# Editing a minibinder against HipA N-terminal subdomain 1

The target is a Saprospirales protein containing HipA N-terminal subdomain 1; the sequence used may be a single domain of it.

Target sequence: MFNKLIDRFQVFFKSEDREVDLSTPVDSIAEFDLTYQHLIIGTLQHQDGQWSFAYSEAFKNQNQIKAIVDFPDKDKVYQSSMLFPFFSSRIPSLQRLKIQKAIPENFTMDEVGLLKMFGKQSITNPYQLVSS

Starting binder, 93 residues: PSLAELLVELARAARALTEDGFEEGRVRAVDDTLEQIERIATPEQRQHKAEFFRDVDELFAKAYALGEPPAYENEIKVVLKPIFEKLINRLNQ

Computed backbone of the complex, before any changes:
Amino acid sequence: MFNKLIDRFQVFFKSEDREVDLSTPVDSIAEFDLTYQHLIIGTLQHQDGQWSFAYSEAFKNQNQIKAIVDFPDKDKVYQSSMLFPFFSSRIPSLQRLKIQKAIPENFTMDEVGLLKMFGKQSITNPYQLVSS
Amino acid sequence: PSLAELLVELARAARALTEDGFEEGRVRAVDDTLEQIERIATPEQRQHKAEFFRDVDELFAKAYALGEPPAYENEIKVVLKPIFEKLINRLNQ
């Protein structure tokens, strides 16, 4: 029996070739808690056109869980006009027909909404992202 | 083609797949290259290919356990890169 990637990747091939440029409106206000079990690790925020991430005081006061590679300085408030890759990777490809069909017709297509809909869990880390 | 040439092509095809997206042609390009490698492979090299598919299957199993693979497509791209690198490094020994 031949072992081929094509058999595993079939789930991706039922899609339309459409690109959607994602952005976050400058006036959008959003807040998410990044959690692990019962601990809030940190908070992701958008306000005034800036994304920010900072670790919680509880996370800073413990030594059992290491800092996320993308955010190595526990005391720094990270800021960017663009959503950090650690979080943006949780947004699925919008060109897939199955993903497009899951999105309500009146949905405003932006990063905040898609993070709320699809971003809670990750296959690369155990942290859950919860809208607050 | 030599193994060295096939490994260069595998690296090129894997980069296109993981960086440019999961299109059928890009997946088939990887499969075609893996098939050419299989034709000249030693038993040890065939075992490295089997381990690669086990790693891919574990990745897809994780995605299916949490939802469906399309919901995790961008993370799957990120995880596939080191899986390909491991295979290429082992075949190049």

The site combines a hydrophobic helical face (target L5, I6, F9, F12 and F13) with a more polar region around target S89, R96, K98 and Q121 to T124. All structures and effects of edits are computed predictions, not measurements. Each round edits the reference, the best design so far.

## Round 1: K62F

K62F is predicted to destabilize the complex severely. In binder helix 3, K62 lies against target I123. Phenylalanine might suit that hydrophobic neighbor, but it replaces a flexible, charged chain with a rigid ring, and no reliable binding arrangement emerges.

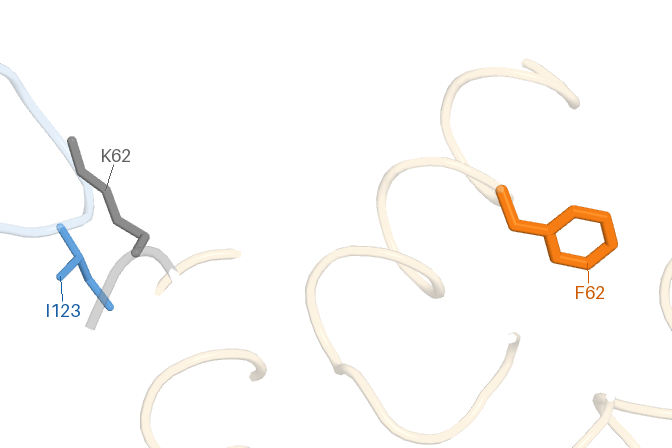
K62F beside target I123, overlaid on the reference pose, with the old side chain gray, the new one orange and target residues blue. Throughout, dashed lines are the polar contacts of just the one model drawn; the discussion ignores those that don't recur across predictions.

## Round 2: K62M

A large destabilization is also predicted for K62M. Methionine approximates lysine's length and flexibility, yet the binder cannot be placed with confidence. A greasy chain beside target I123 seems insufficient, suggesting that lysine's charged tip matters.

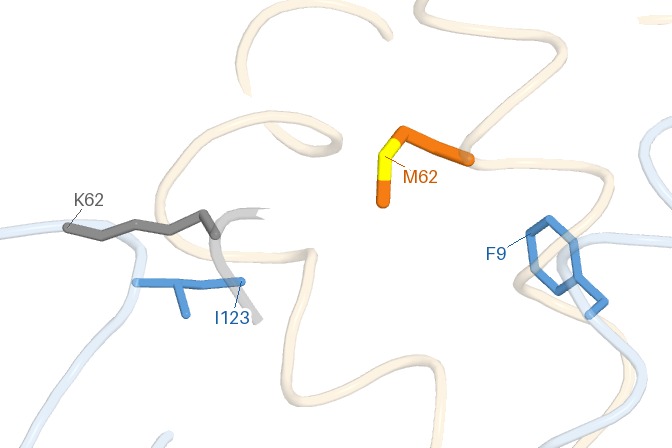
K62M overlaid on the reference pose, with target F9 and I123.

## Round 3: E23T and F60M

Together, E23T and F60M are predicted to destabilize the complex greatly. Threonine removes a binder loop charge near the like-charged target D17, while methionine replaces a helix 3 ring resting on target R8, F9 and F12. The pose becomes uncertain. Lost aromatic packing is a plausible cause, but neither edit is tested alone.

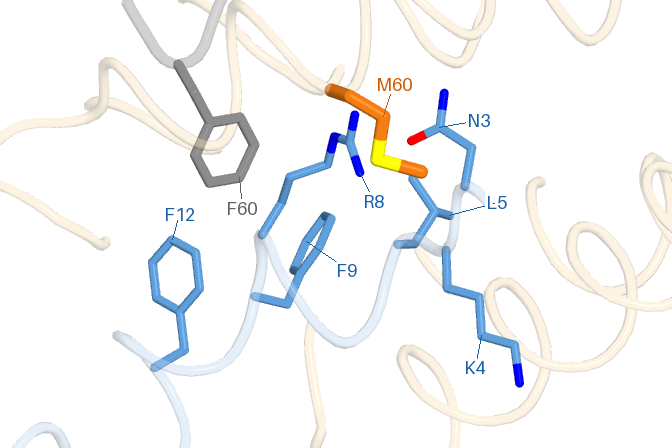
F60M overlaid on the reference pose, with target N3, K4, L5, R8, F9 and F12.

## Round 4: A16T and A71F

With A16T and A71F, the predicted complex is far less stable. Binder A16, in helix 1, has no consistent target contact, and A71, in helix 4, only grazes target R90, P92 and I99. Both side chains grow and no dependable pose remains, leaving the responsible edit unknown.

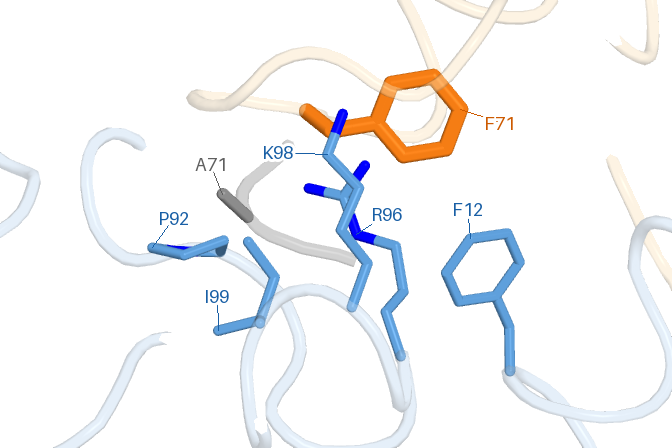
A71F with target F12, P92, R96, K98 and I99.

## Round 5: E58A

E58A is predicted to stabilize the complex and becomes the reference. Neither residue at this helix 3 position makes lasting contact with the target, so contacts do not explain the gain. Alanine's preference for helices may contribute.

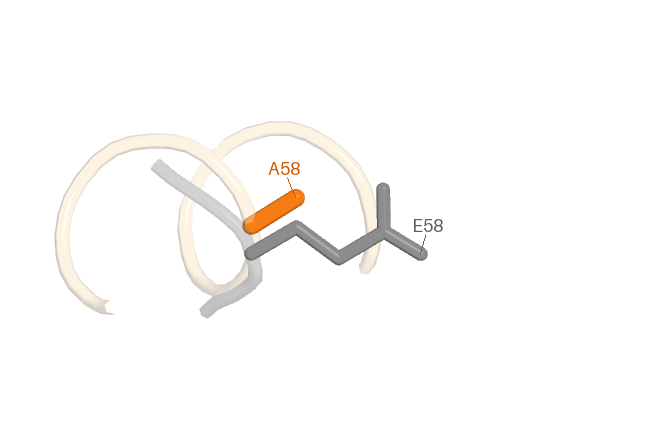
E58A, with no target residue near enough to be drawn.

## Round 6: K49L and Y72F

The pair K49L and Y72F is predicted to destabilize the complex. In helix 3, leucine loses lysine's faint contact with target N3; in helix 4, phenylalanine still meets target I123 without tyrosine's hydroxyl.

Binder E75 and V79 gain packing on target R90 and T124, respectively. However, binder L66 leaves target Q121, binder P70 leaves target I99, and binder F22 loses its backbone hydrogen bond to target R96. These losses may outweigh the gains, but cannot be assigned to either edit.

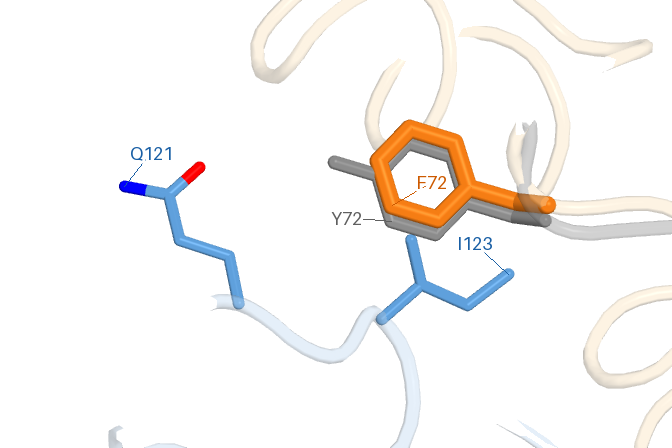
Y72F with target Q121 and I123.

## Round 7: K62W

K62W brings a steep predicted loss of stability. Lysine only brushes target I123 in the current reference, and bulky tryptophan leaves the pose unresolved. Again, a hydrophobic side chain fails to substitute for it.

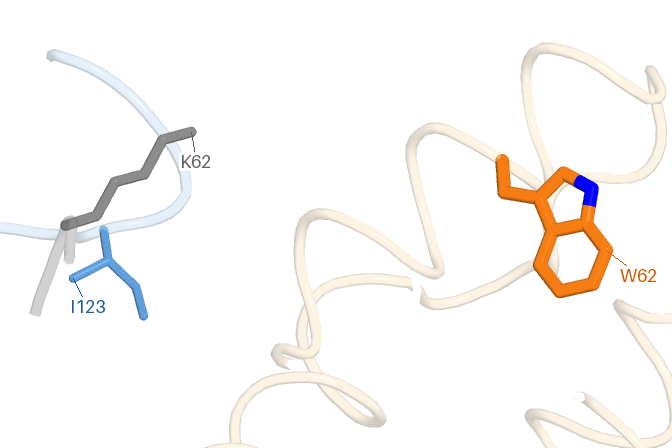
K62W overlaid on the reference pose, with target I123.

## Round 8: E75F

E75F is predicted to destabilize the complex sharply. In helix 4, glutamate fits against target S89 and S122 to T124, hydrogen bonding to S122, T124 and the I123 backbone. Phenylalanine cannot accept these bonds, which probably explains why no credible pose is found.

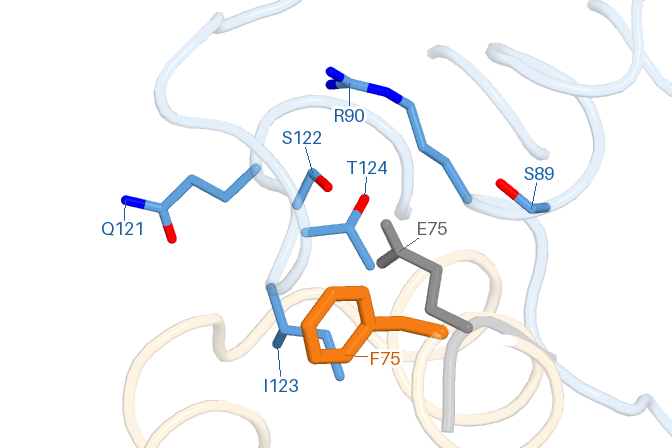
E75F overlaid on the reference pose, with target S89, R90 and Q121 to T124.

## Round 9: V27T and F60D

Combining V27T with F60D gives a much less stable predicted complex. Binder V27, in helix 2, nestles among target L5, I6, F9 and F13, while binder F60 covers target R8, F9 and F12. Both edits put polar groups against this hydrophobic face, a likely reason the pose becomes unreliable, though their effects cannot be separated.

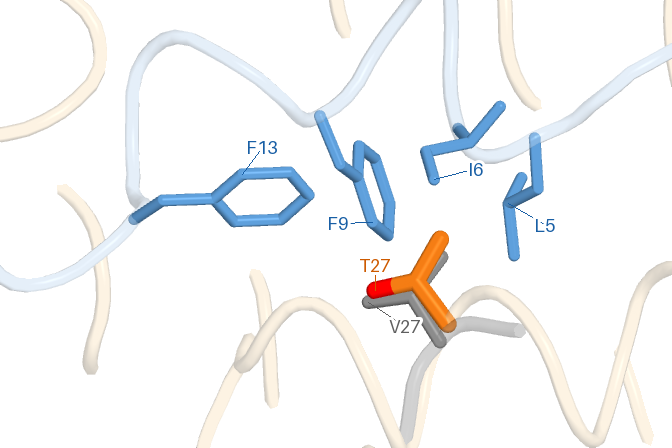
V27T with target L5, I6, F9 and F13.

## Round 10: F52Y and L66I

Predicted stability falls with F52Y and L66I, both in helix 3. Tyrosine retains little of phenylalanine's contact with target L5, whereas isoleucine still meets target Q121 and I123. Binder F53 also loses target L5, and binder L80 loses target F9. Looser hydrophobic packing may be responsible, with either edit a possible source.

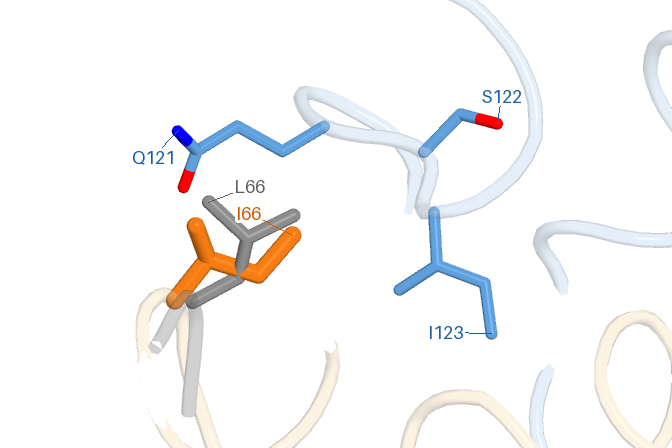
L66I with target Q121, S122 and I123.

## Round 11: K62N

K62N is predicted to destabilize the complex, though less than the earlier replacements here. Asparagine, like lysine, only skims target I123, so contacts offer no explanation. Every replacement removes the positive charge, and staying polar may soften the cost.

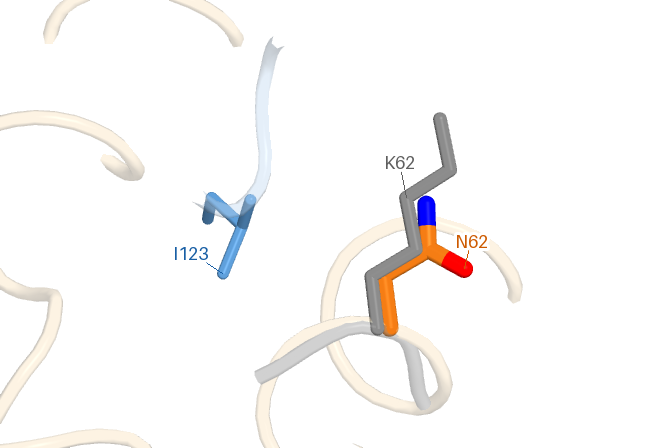
K62N with target I123.

## Round 12: E44K and A71F

E44K with A71F is predicted to stabilize the complex, and both edits are carried forward. The charge reversal at binder position 44, in helix 3, involves no persistent target contact. At position 71, alanine's marginal contacts give way to a ring packed against target K98, I99 and F118.

Filling this largely nonpolar recess plausibly helps, but the edits are not isolated. The contrast with round 4 suggests that A16T was the obstacle there, or that F71 depends on the surrounding sequence.

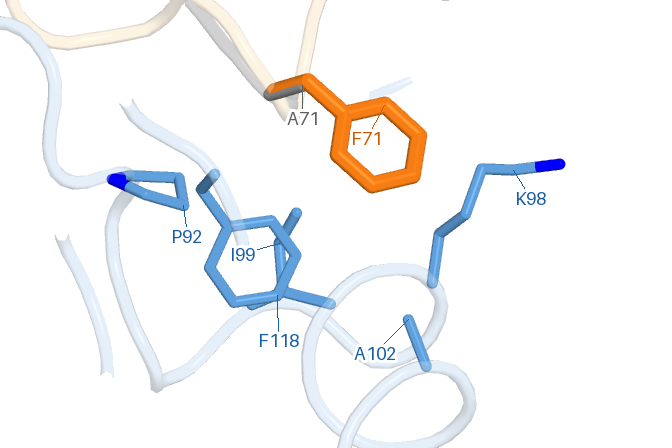
A71F with target P92, K98, I99, A102 and F118.

## Round 13: E73S

For E73S, the prediction is a large destabilization. In helix 4, glutamate rests on target F12 and forms a salt bridge with target R96. Short, neutral serine loses the bridge and scarcely reaches F12, suggesting that length and charge are both useful here.

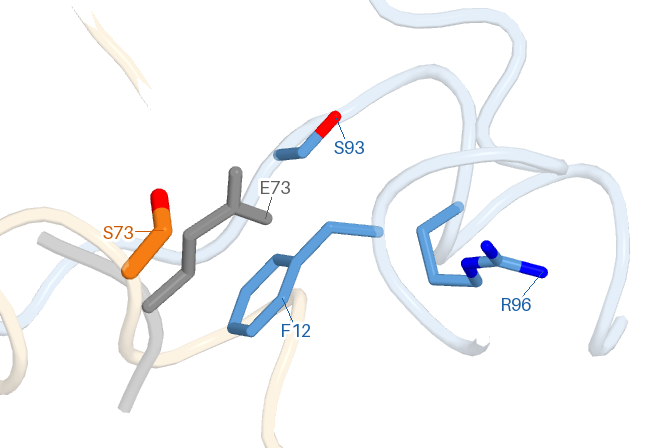
E73S with target F12, S93 and R96.

## Round 14: N74Y

N74Y leaves predicted stability essentially unchanged and is not kept. Tyrosine preserves this helix 4 position's packing on target S89 but loses asparagine's hydrogen bond to the target I91 backbone. Binder E75 gains a bond to the target T124 backbone, which may compensate.

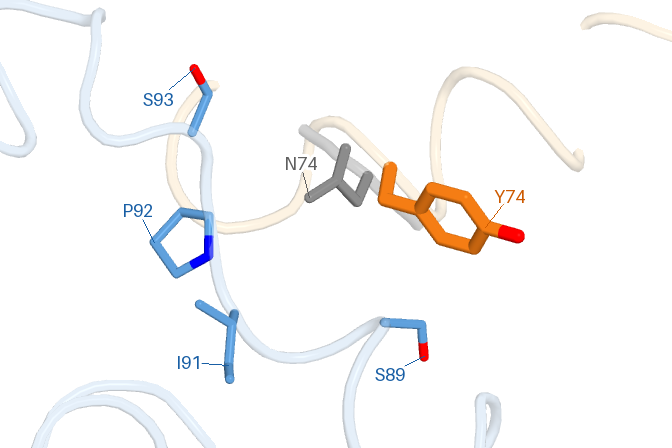
N74Y with target S89, I91, P92 and S93.

## Round 15: L66T

L66T is predicted to destabilize the complex heavily. Leucine in helix 3 lies against target Q121 and I123; with smaller, more polar threonine, no trustworthy pose forms. Threonine's β-branching may also strain the helix, a feature shared with the isoleucine of round 10.

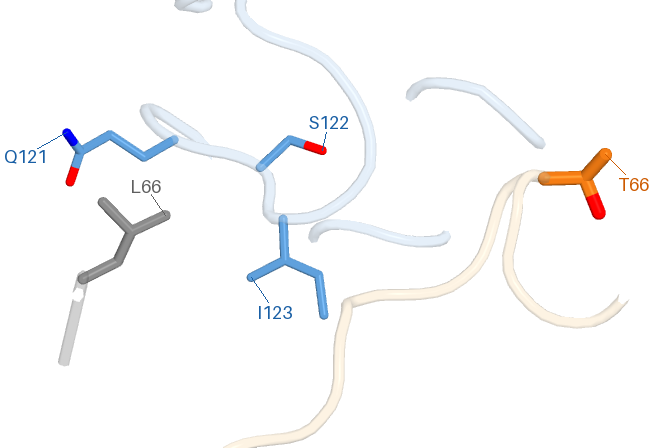
L66T overlaid on the reference pose, with target Q121, S122 and I123.

## Round 16: R28K

The prediction for R28K is a more stable complex, making it the new reference. In helix 2, arginine packs against target I6, whereas lysine keeps the charge but hardly reaches that residue. The reduced contact does not account for the improvement.

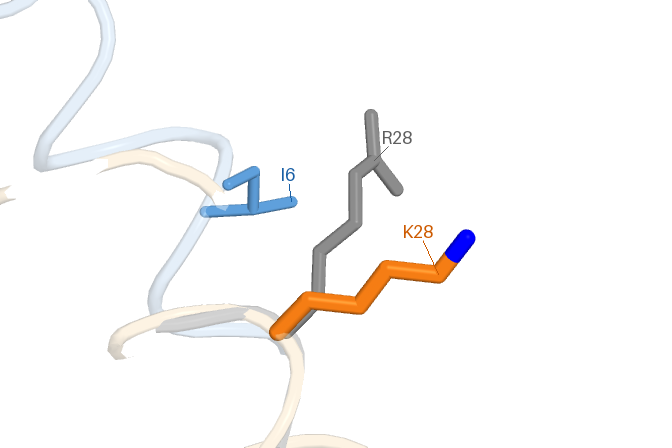
R28K with target I6.

## Round 17: E75K

E75K is predicted to destabilize the complex drastically. Lysine still touches target S89 and I123 but loses all of glutamate's hydrogen bonds. Although binder F84 gains packing on target L5, binder F22 and E23 lose hydrogen bonds to target R96 and Q95, respectively, and binder L66 leaves target Q121. As with E75F, the result suggests that this target loop needs a hydrogen bond acceptor.

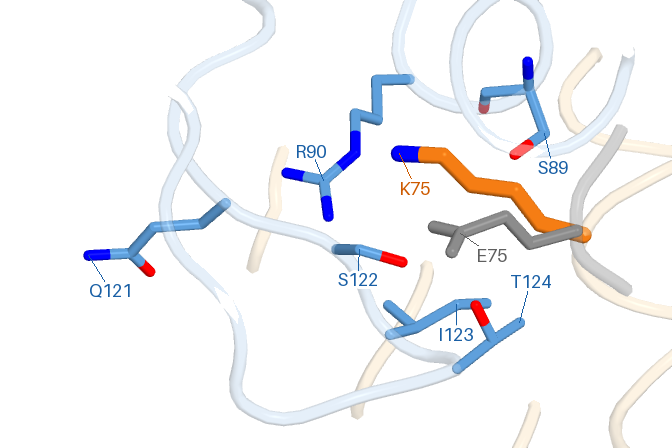
E75K with target S89, R90 and Q121 to T124.

## The final design and what the target favors

The best design carries R28K, E44K, E58A and A71F. Its complex is confidently modelled and predicted to be far more stable than the starting one.

Final sequence: PSLAELLVELARAARALTEDGFEEGRVKAVDDTLEQIERIATPKQRQHKAEFFRDVDALFAKAYALGEPPFYENEIKVVLKPIFEKLINRLNQ

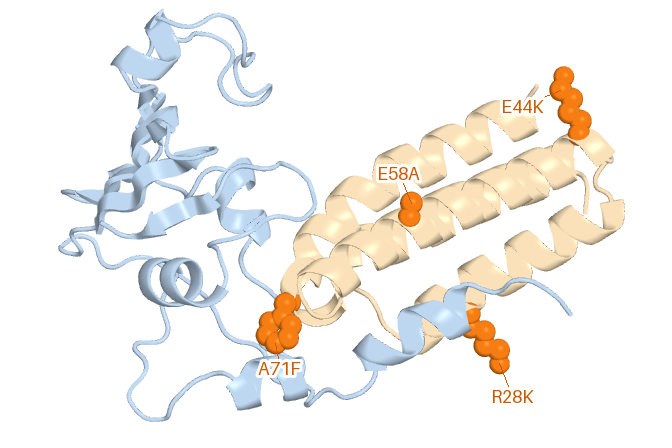
The final complex, with the target pale blue, the binder pale orange and side chains that differ from the start as orange spheres.

The predictions favor hydrophobic cover for the target's L5 to F13 face, supplied by binder F22, V27, F52, F53 and F60. They also favor leucine at binder position 66 against target Q121 and I123, and probably an aromatic ring at 71 against target K98, I99 and F118. The evidence for positions 27, 52, 60 and 71 comes only from paired edits.

The clearest polar preferences are binder E75, accepting hydrogen bonds from target S122 to T124, and binder E73, pairing with target R96. Binder D57 and E68 add salt bridges to target R8 and K98, but are untested. Lysine is preferred at binder position 62 despite its sparse contacts, while position 74 tolerates tyrosine.

The predictions argue against removing the carboxylates at 73 and 75, placing hydrophobic residues at 62, and making the binder more polar where it covers the target's hydrophobic side chains.